Engineer: How does a nanobody grip a mostly helical patch where aromatic and aliphatic side chains lie among polar ones? The greasy groups need covering without stranding the polar groups away from water. The site is on phosphopantetheine adenylyltransferase from Acidimicrobiia, an enzyme of coenzyme A biosynthesis.

The target sequence is: MAVAFYPGSFDPFHLGHLDVVEQAVALFGDLVIGVMHNPDKPSGMFSPAERTDLVRQSVAHLGKQVCVEMYGGLTVAAASKIAASFIIKSARTGGDFEVEQQMAQTNHGATGIETVLLFSRPQHSFISSRYIRQFVDYTGEIVTPMVSSPVLKALIAKQDIAKQKLGAK

The starting nanobody is: EVQLVESGGGQVETGGSLRLSCQASGSGLEIRFVAWFRQRPGKEREFVATIILVDDRTTYGSSVKGRFTISRDNAKSTVYLQMNSLKPEDTAVYYCYAIFDGGDSWGQGTQVTVSS

This is the structural model for those sequences.
Amino acid sequence: MAVAFYPGSFDPFHLGHLDVVEQAVALFGDLVIGVMHNPDKPSGMFSPAERTDLVRQSVAHLGKQVCVEMYGGLTVAAASKIAASFIIKSARTGGDFEVEQQMAQTNHGATGIETVLLFSRPQHSFISSRYIRQFVDYTGEIVTPMVSSPVLKALIAKQDIAKQKLGAK
Amino acid sequence: EVQLVESGGGQVETGGSLRLSCQASGSGLEIRFVAWFRQRPGKEREFVATIILVDDRTTYGSSVKGRFTISRDNAKSTVYLQMNSLKPEDTAVYYCYAIFDGGDSWGQGTQVTVSS
Repeated sequence: MAVAFYPGSFDPFHLGHLDVVEQAVALFGDLVIGVMHNPDKPSGMFSPAERTDLVRQSVAHLGKQVCVEMYGGLTVAAASKIAASFIIKSARTGGDFEVEQQMAQTNHGATGIETVLLFSRPQHSFISSRYIRQFVDYTGEIVTPMVSSPVLKALIAKQDIAKQKLGAK
Repeated sequence: EVQLVESGGGQVETGGSLRLSCQASGSGLEIRFVAWFRQRPGKEREFVATIILVDDRTTYGSSVKGRFTISRDNAKSTVYLQMNSLKPEDTAVYYCYAIFDGGDSWGQGTQVTVSS
């Protein structure tokens, strides 16, 4: 039985990521999603624990086929720990492809673990976590079509907390 | 790299209409998402409207909803902002912003001035 591994920072998880997850489950059956973080660096918009929970909520409809785990450190170390058969990554552009090709060749040379690239569908290909973070102040206007309902709710809650702190001063 | 050029700005009286155009040029012309923003005098840049090009889904800022319409030309790679029932409060520099393969880009802006 092959173990597919989908690593990412997911800060936040978005519909482009979910698209890849659903493709991977349809193609390979079971999937481990790895929420990757660097414990030596400041947290992003969401803590690693928050990101893991939001991913679990976003993929809940896939039931037992999807397992979501948090890992600190290198992707290849996490993949080796779970005895992954291959790593799933995505690419949206030719430049993304070149970066992922170089990483896949390095990872294979180091561990023997293969990489499979999946492409998000056109309606999700414009989405990135960077754009979501850039437009967080416009969550209801711009970000709504980019994320799942759990992630949307979490983004709105972050805005409300920041506003309350400013208003209390 | 995609370069964005806004046009159609100018001076118009209260109650008038203008149509802004955002035209993309350069290699890598597959535009996925377009938004219009504006910056009113002394204010921060604010959201106006969006369109997702694959299926033409649109959203609007509350201050322009019902008066402004974002659209695209099926025969041209151009996105429009039709601005009707203009008010002095709509006076601003209007910017288009696009997400495309490999990145994002801002236009240089076009001035809209609404007089009494």

Analyst: All structures and binding outcomes here are computed, and none is measured. Numbering runs sequentially along each chain, with no antibody scheme. At the start, the binder's F33, I52 and I99 gather around target F126. Binder F37, F47 and T50 meet target I142, while binder Y97 rests on target F135. Each variant is made from the incumbent, the best design so far, and compared with it.

Engineer: What does F33→W do in CDR1?

Analyst: It ranks better and becomes the incumbent. F33 lies against target F126, I142 and M146. Tryptophan keeps all three and also reaches F135, so its larger ring probably covers this hydrophobic patch more completely.

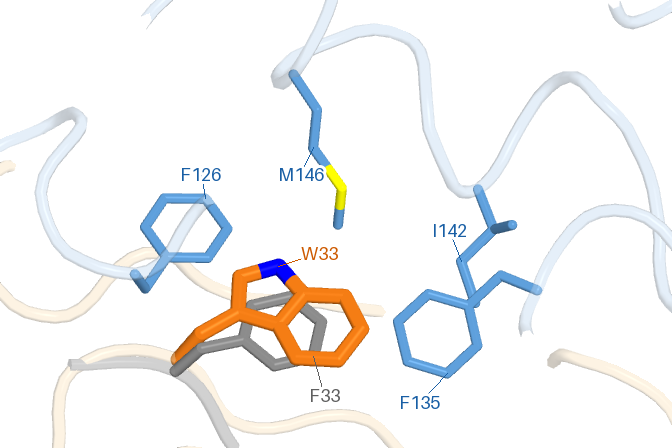
F33→W is shown with target F126, F135, I142 and M146, with the old side chain gray, the new one orange and target residues blue. Each close-up shows one of several predicted models, with close polar atoms joined by dashes; the discussion ignores those that don't recur across predictions.

Engineer: And V54→A in CDR2?

Analyst: It ranks far worse. Valine sits against target P122 and Q123, whereas the alanine variant has no dependable predicted placement. Losing two methyl groups plausibly removes a useful contact with the proline ring.

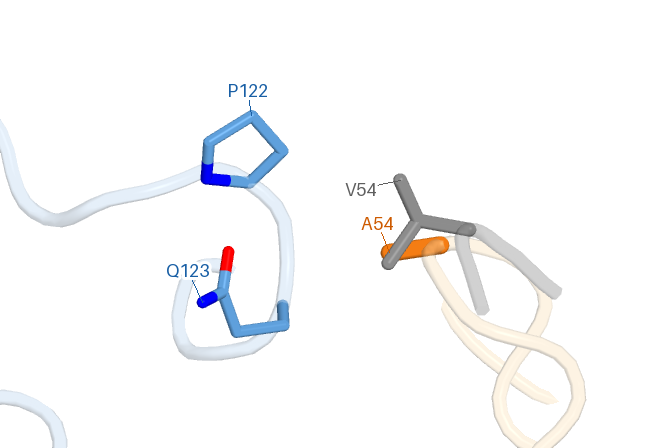
V54→A is overlaid on the incumbent's pose beside target P122 and Q123.

Engineer: How does G103→K fare in CDR3?

Analyst: By the model, it is far less likely to bind. Glycine only grazes target Y131, and with lysine the complex becomes uncertain. The loop may need glycine's backbone freedom or lack room for a long charged chain, but that faint contact cannot tell us.

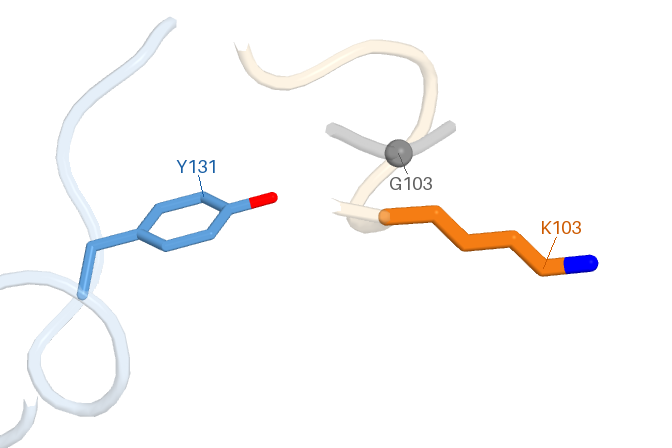
G103→K is overlaid on the incumbent's pose near target Y131.

Engineer: What about Y97→G, at the base of CDR3?

Analyst: That ranks far worse. Tyrosine meets target F135, and glycine leaves no side chain to do so. No reliable binding arrangement emerges, which suggests that the aromatic contact matters.

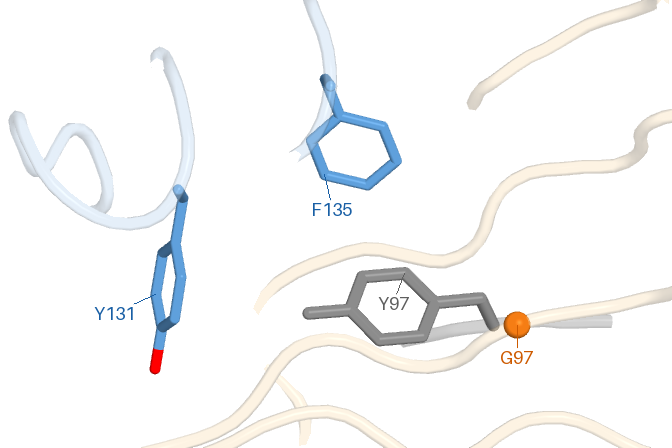
Y97→G appears with target Y131 and F135.

Engineer: What happens with I52→L in CDR2?

Analyst: This variant ranks far worse. Isoleucine touches target F126 and P145, but the leucine variant cannot be placed with confidence. The two are isomers, so shape is the likely issue: isoleucine branches at the beta carbon, next to the backbone, and leucine one carbon farther out.

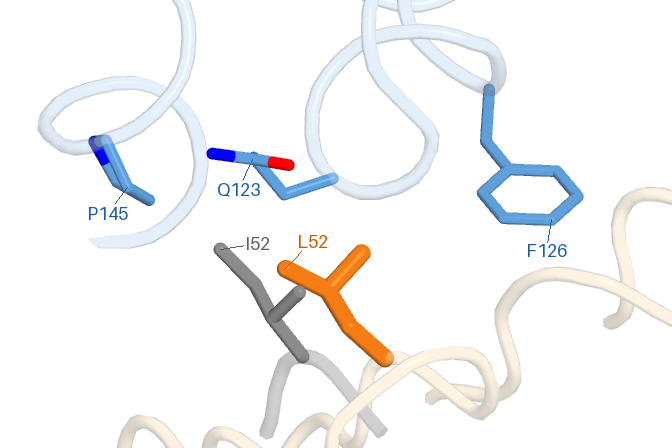
I52→L appears with target Q123, F126 and P145.

Engineer: How about V54→S + Y97→L?

Analyst: The pair is far less likely to bind, by the model, and its docking is unclear. Serine puts a small polar group where valine meets target P122 and Q123, and leucine replaces the ring against target F135. Either mutation could be responsible.

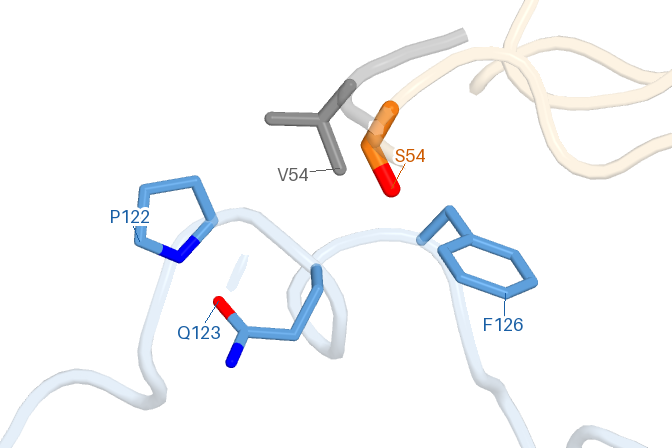
V54→S is shown near target P122, Q123 and F126.

Engineer: And T50→L + T59→L, both in CDR2?

Analyst: Together they rank far worse. T50 contacts target I142, while T59 brushes E141 and P145. With two leucines, no trustworthy pose remains. Added bulk may crowd this surface, though the two effects cannot be separated.

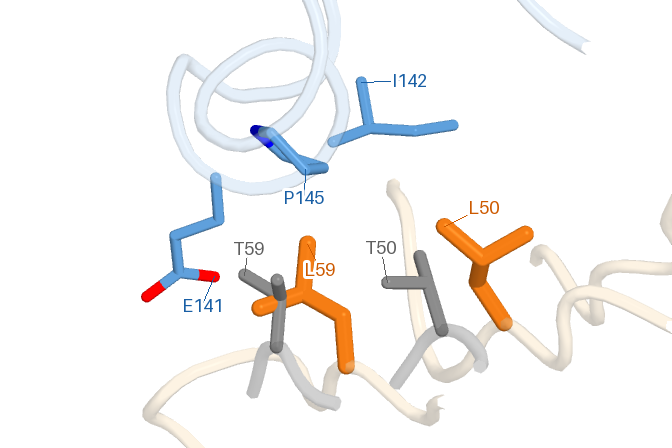
T50→L + T59→L is shown with target E141, I142 and P145.

Engineer: Where does I52→V land?

Analyst: It ranks about the same, so the incumbent stays. Valine keeps target F126 but gives up P145. Elsewhere, binder R57 gains a hydrogen bond to the backbone of target Q123, binder D101 meets target T93, and binder R32 loses its packing against F126. Valine shares isoleucine's beta branch, which may explain why it is tolerated and leucine is not.

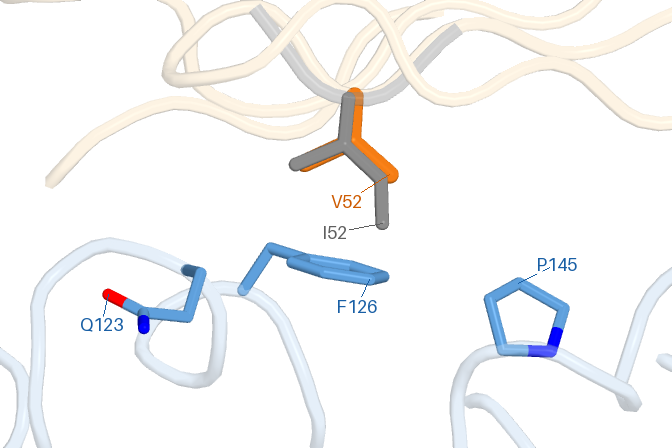
I52→V appears with target Q123, F126 and P145.

Engineer: What does R32→L do in CDR1?

Analyst: The model finds it more likely to bind, and it joins W33 in the new incumbent. Arginine hydrogen-bonds to target S125 and lies against both S125 and F126. Leucine keeps only F126. A nonpolar partner for that ring seems worth more than the hydrogen bond, perhaps because arginine is flexible and costly to strip of water.

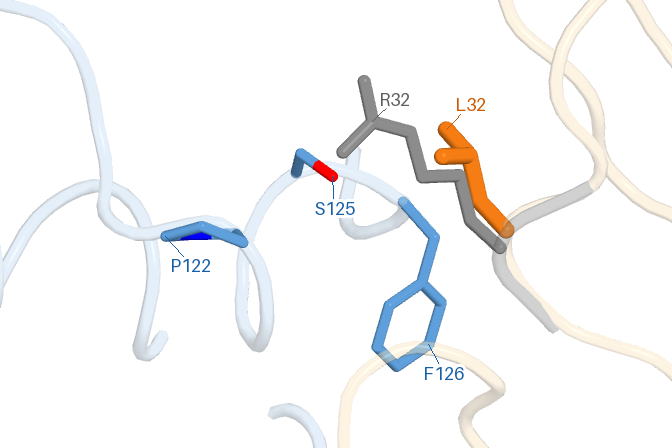
R32→L is shown with target P122, S125 and F126.

Engineer: And L32→T?

Analyst: It ranks worse. Where leucine rests firmly on target F126, threonine only skims S125 and F126, and binder I99 loses its F126 contact too. A short polar side chain apparently leaves that ring poorly covered.

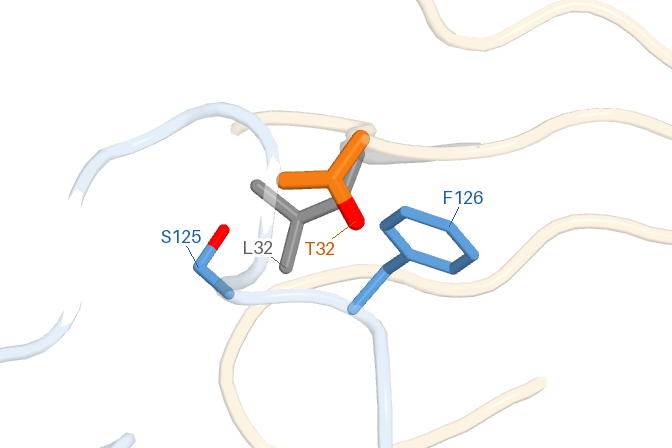
L32→T is shown beside target S125 and F126.

Engineer: How does G102→L + D104→L fare in CDR3?

Analyst: It ranks far worse, with no credible pose. In the incumbent, G102 is barely in reach of target T93. D104 forms a salt bridge with target R130, and both hydrogen-bonds to and lies against Y131. Leucine can make neither polar bond, although replacing the glycine could also distort the loop.

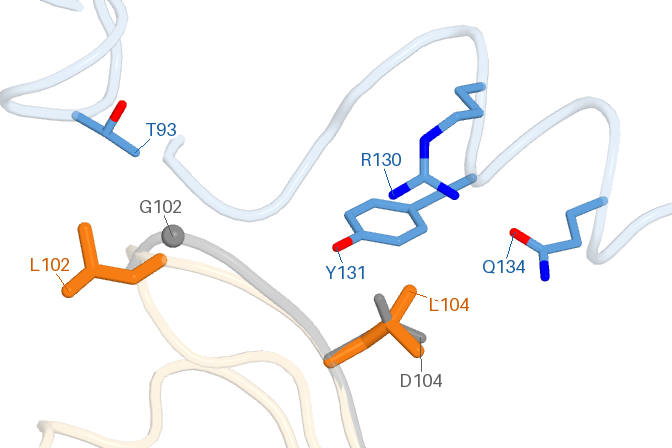
G102→L + D104→L is overlaid on the incumbent's pose with target T93, R130, Y131 and Q134.

Engineer: What about I52→F + D101→N?

Analyst: By the model, this is far less likely to bind. Phenylalanine keeps target F126 and adds P145, while N101 loses the aspartate's contact with target T93. Binder T59 gains a hydrogen bond to the backbone of target E141, but binder I99 comes away from F126. The ring may disturb the fit around F126, though these contacts don't clearly explain so large a drop or assign it to one mutation.

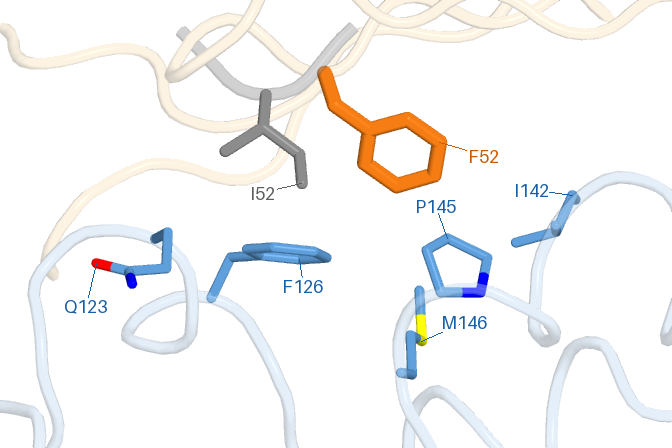
I52→F appears with target Q123, F126, I142, P145 and M146.

Engineer: And Y97→D?

Analyst: It ranks far worse, and its position on the target is unresolved. Aspartate puts a short, charged group where tyrosine meets target F135. Taken with the glycine result, this suggests a need for a large, mostly nonpolar face here.

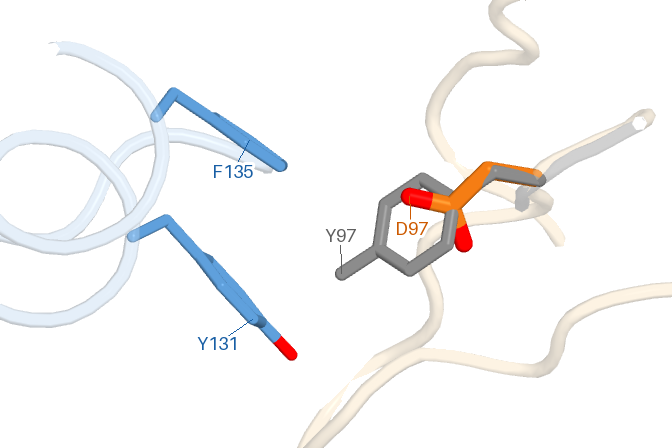
Y97→D is overlaid on the incumbent's pose near target Y131 and F135.

Engineer: What comes of W33→N + I52→Y?

Analyst: The combination ranks far worse and finds no convincing pose. A small amide replaces the indole spanning target F126, F135, I142 and M146, while a bulky ring replaces the isoleucine against F126. Both lost coverage and crowding are plausible.

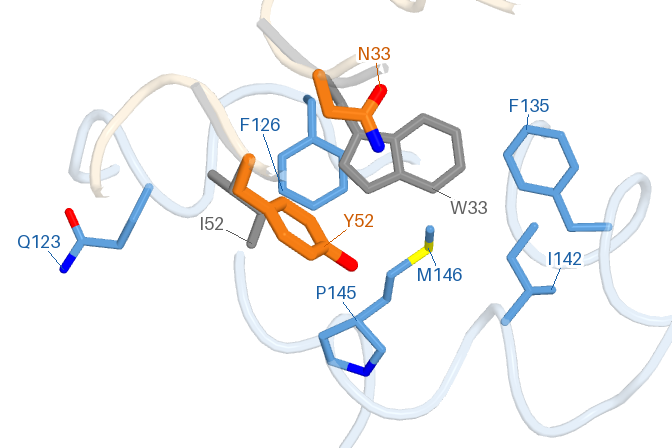
W33→N + I52→Y is overlaid on the incumbent's pose with target Q123, F126, F135, I142, P145 and M146.

Engineer: How about W33→D + T50→M?

Analyst: The model rates it far less likely to bind and cannot settle where it sits. Aspartate would bring a charge into the hydrophobic patch that tryptophan covers, and methionine lengthens the side chain beside target I142. Burying a charge is usually costly, but methionine may share the blame.

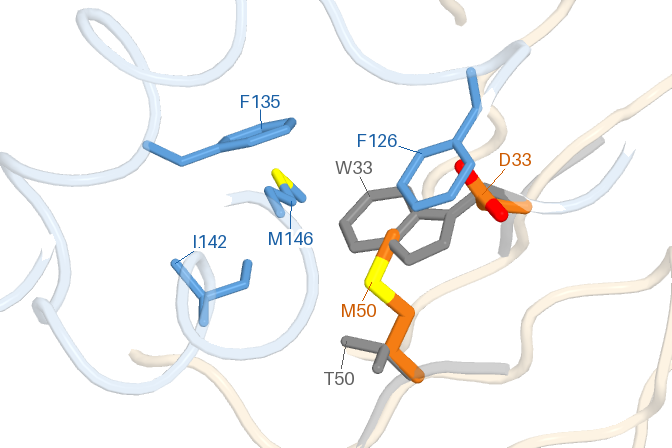
W33→D + T50→M is overlaid on the incumbent's pose with target F126, F135, I142 and M146.

Engineer: And T59→W + D104→L?

Analyst: This ranks far worse, without a well-defined complex. A large ring replaces a threonine that only grazes target E141 and P145, and leucine removes the polar bonds to target R130 and Y131. Both variants carrying D104→L fall sharply, which points toward the aspartate without isolating it.

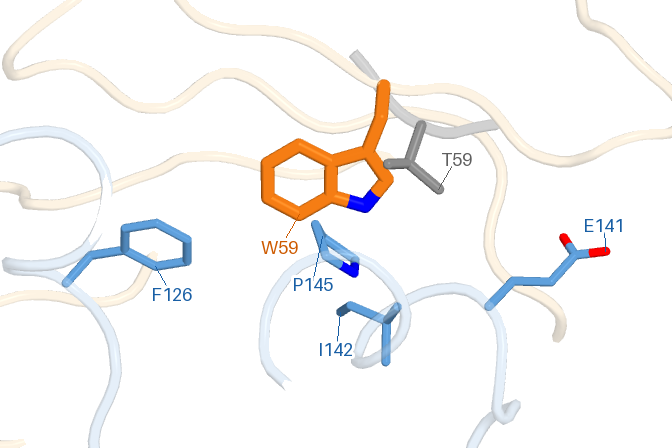
T59→W is shown with target F126, E141, I142 and P145.

Engineer: What does D55→N + R57→Q do in CDR2?

Analyst: It ranks better, and both mutations enter the incumbent. Residue 55 brushes target Q123 before and after, while residue 57 shifts its faint contact from Q123 to P145. Binder I52 gains Q123, and binder F37 loses F135. Replacing two opposite charges with neutral amides may help the loop settle, but the contacts offer little explanation, and neither mutation earns the credit alone.

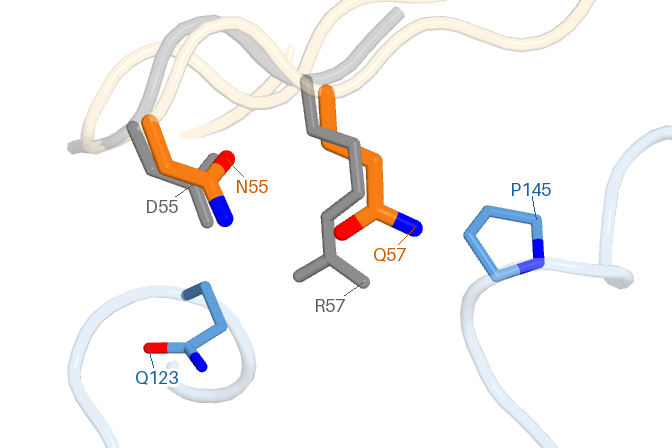
D55→N + R57→Q appears with target Q123 and P145.

Engineer: And I52→R?

Analyst: It ranks far worse. Isoleucine now nestles against target Q123 and F126, whereas the arginine variant has no reliable placement. A long, charged chain presumably fits poorly where compact, beta-branched ones are accepted.

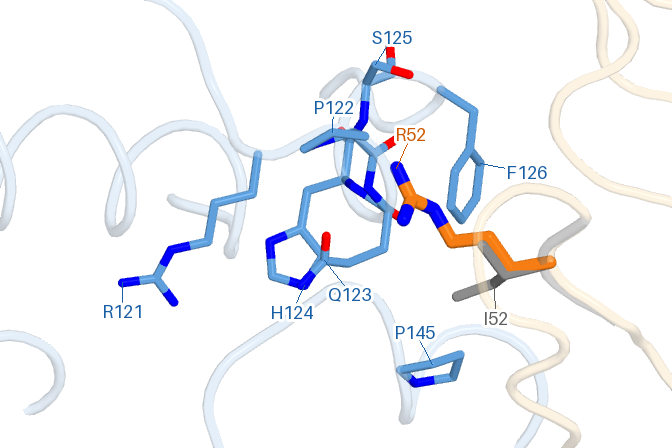
I52→R is overlaid on the incumbent's pose with target residues R121 through F126, and P145.

Engineer: Which design comes out best overall?

Analyst: The one carrying R32→L + F33→W + D55→N + R57→Q. It ranks far better than the start, although its predicted interface is only moderately confident.

Its sequence is: EVQLVESGGGQVETGGSLRLSCQASGSGLEILWVAWFRQRPGKEREFVATIILVNDQTTYGSSVKGRFTISRDNAKSTVYLQMNSLKPEDTAVYYCYAIFDGGDSWGQGTQVTVSS

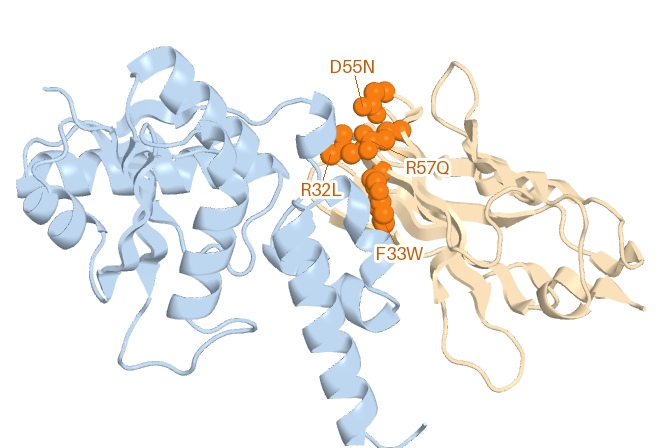
The final complex shows the target in pale blue and the binder in pale orange, with side chains that differ from the start as orange spheres.

Engineer: So what does this target want from a binder?

Analyst: The predictions favor close nonpolar coverage of target F126, F135, I142 and M146. On the binder, that means a broad aromatic at 33, where tryptophan beats phenylalanine, and leucine at 32 over arginine or threonine. They also favor a compact, beta-branched residue at 52, valine at 54 against target P122, and tyrosine at 97 against F135.

Binder I99 meets target F126, Y131 and F135, and framework F37, R45 and F47 cover parts of the stretch from target Y138 to I142, though none of these is varied. On evidence from paired mutations only, the predictions support neutral amides at 55 and 57 and keeping D104 as a polar partner for target Y131.

They argue against shrinking 54 or 97, putting charge at 52 or 97, and replacing G103 with lysine. Less directly, they discourage small polar residues at 33 and extra bulk at 50, 59 or 102. Hydrophobicity appears to help only where the side chain's shape fits.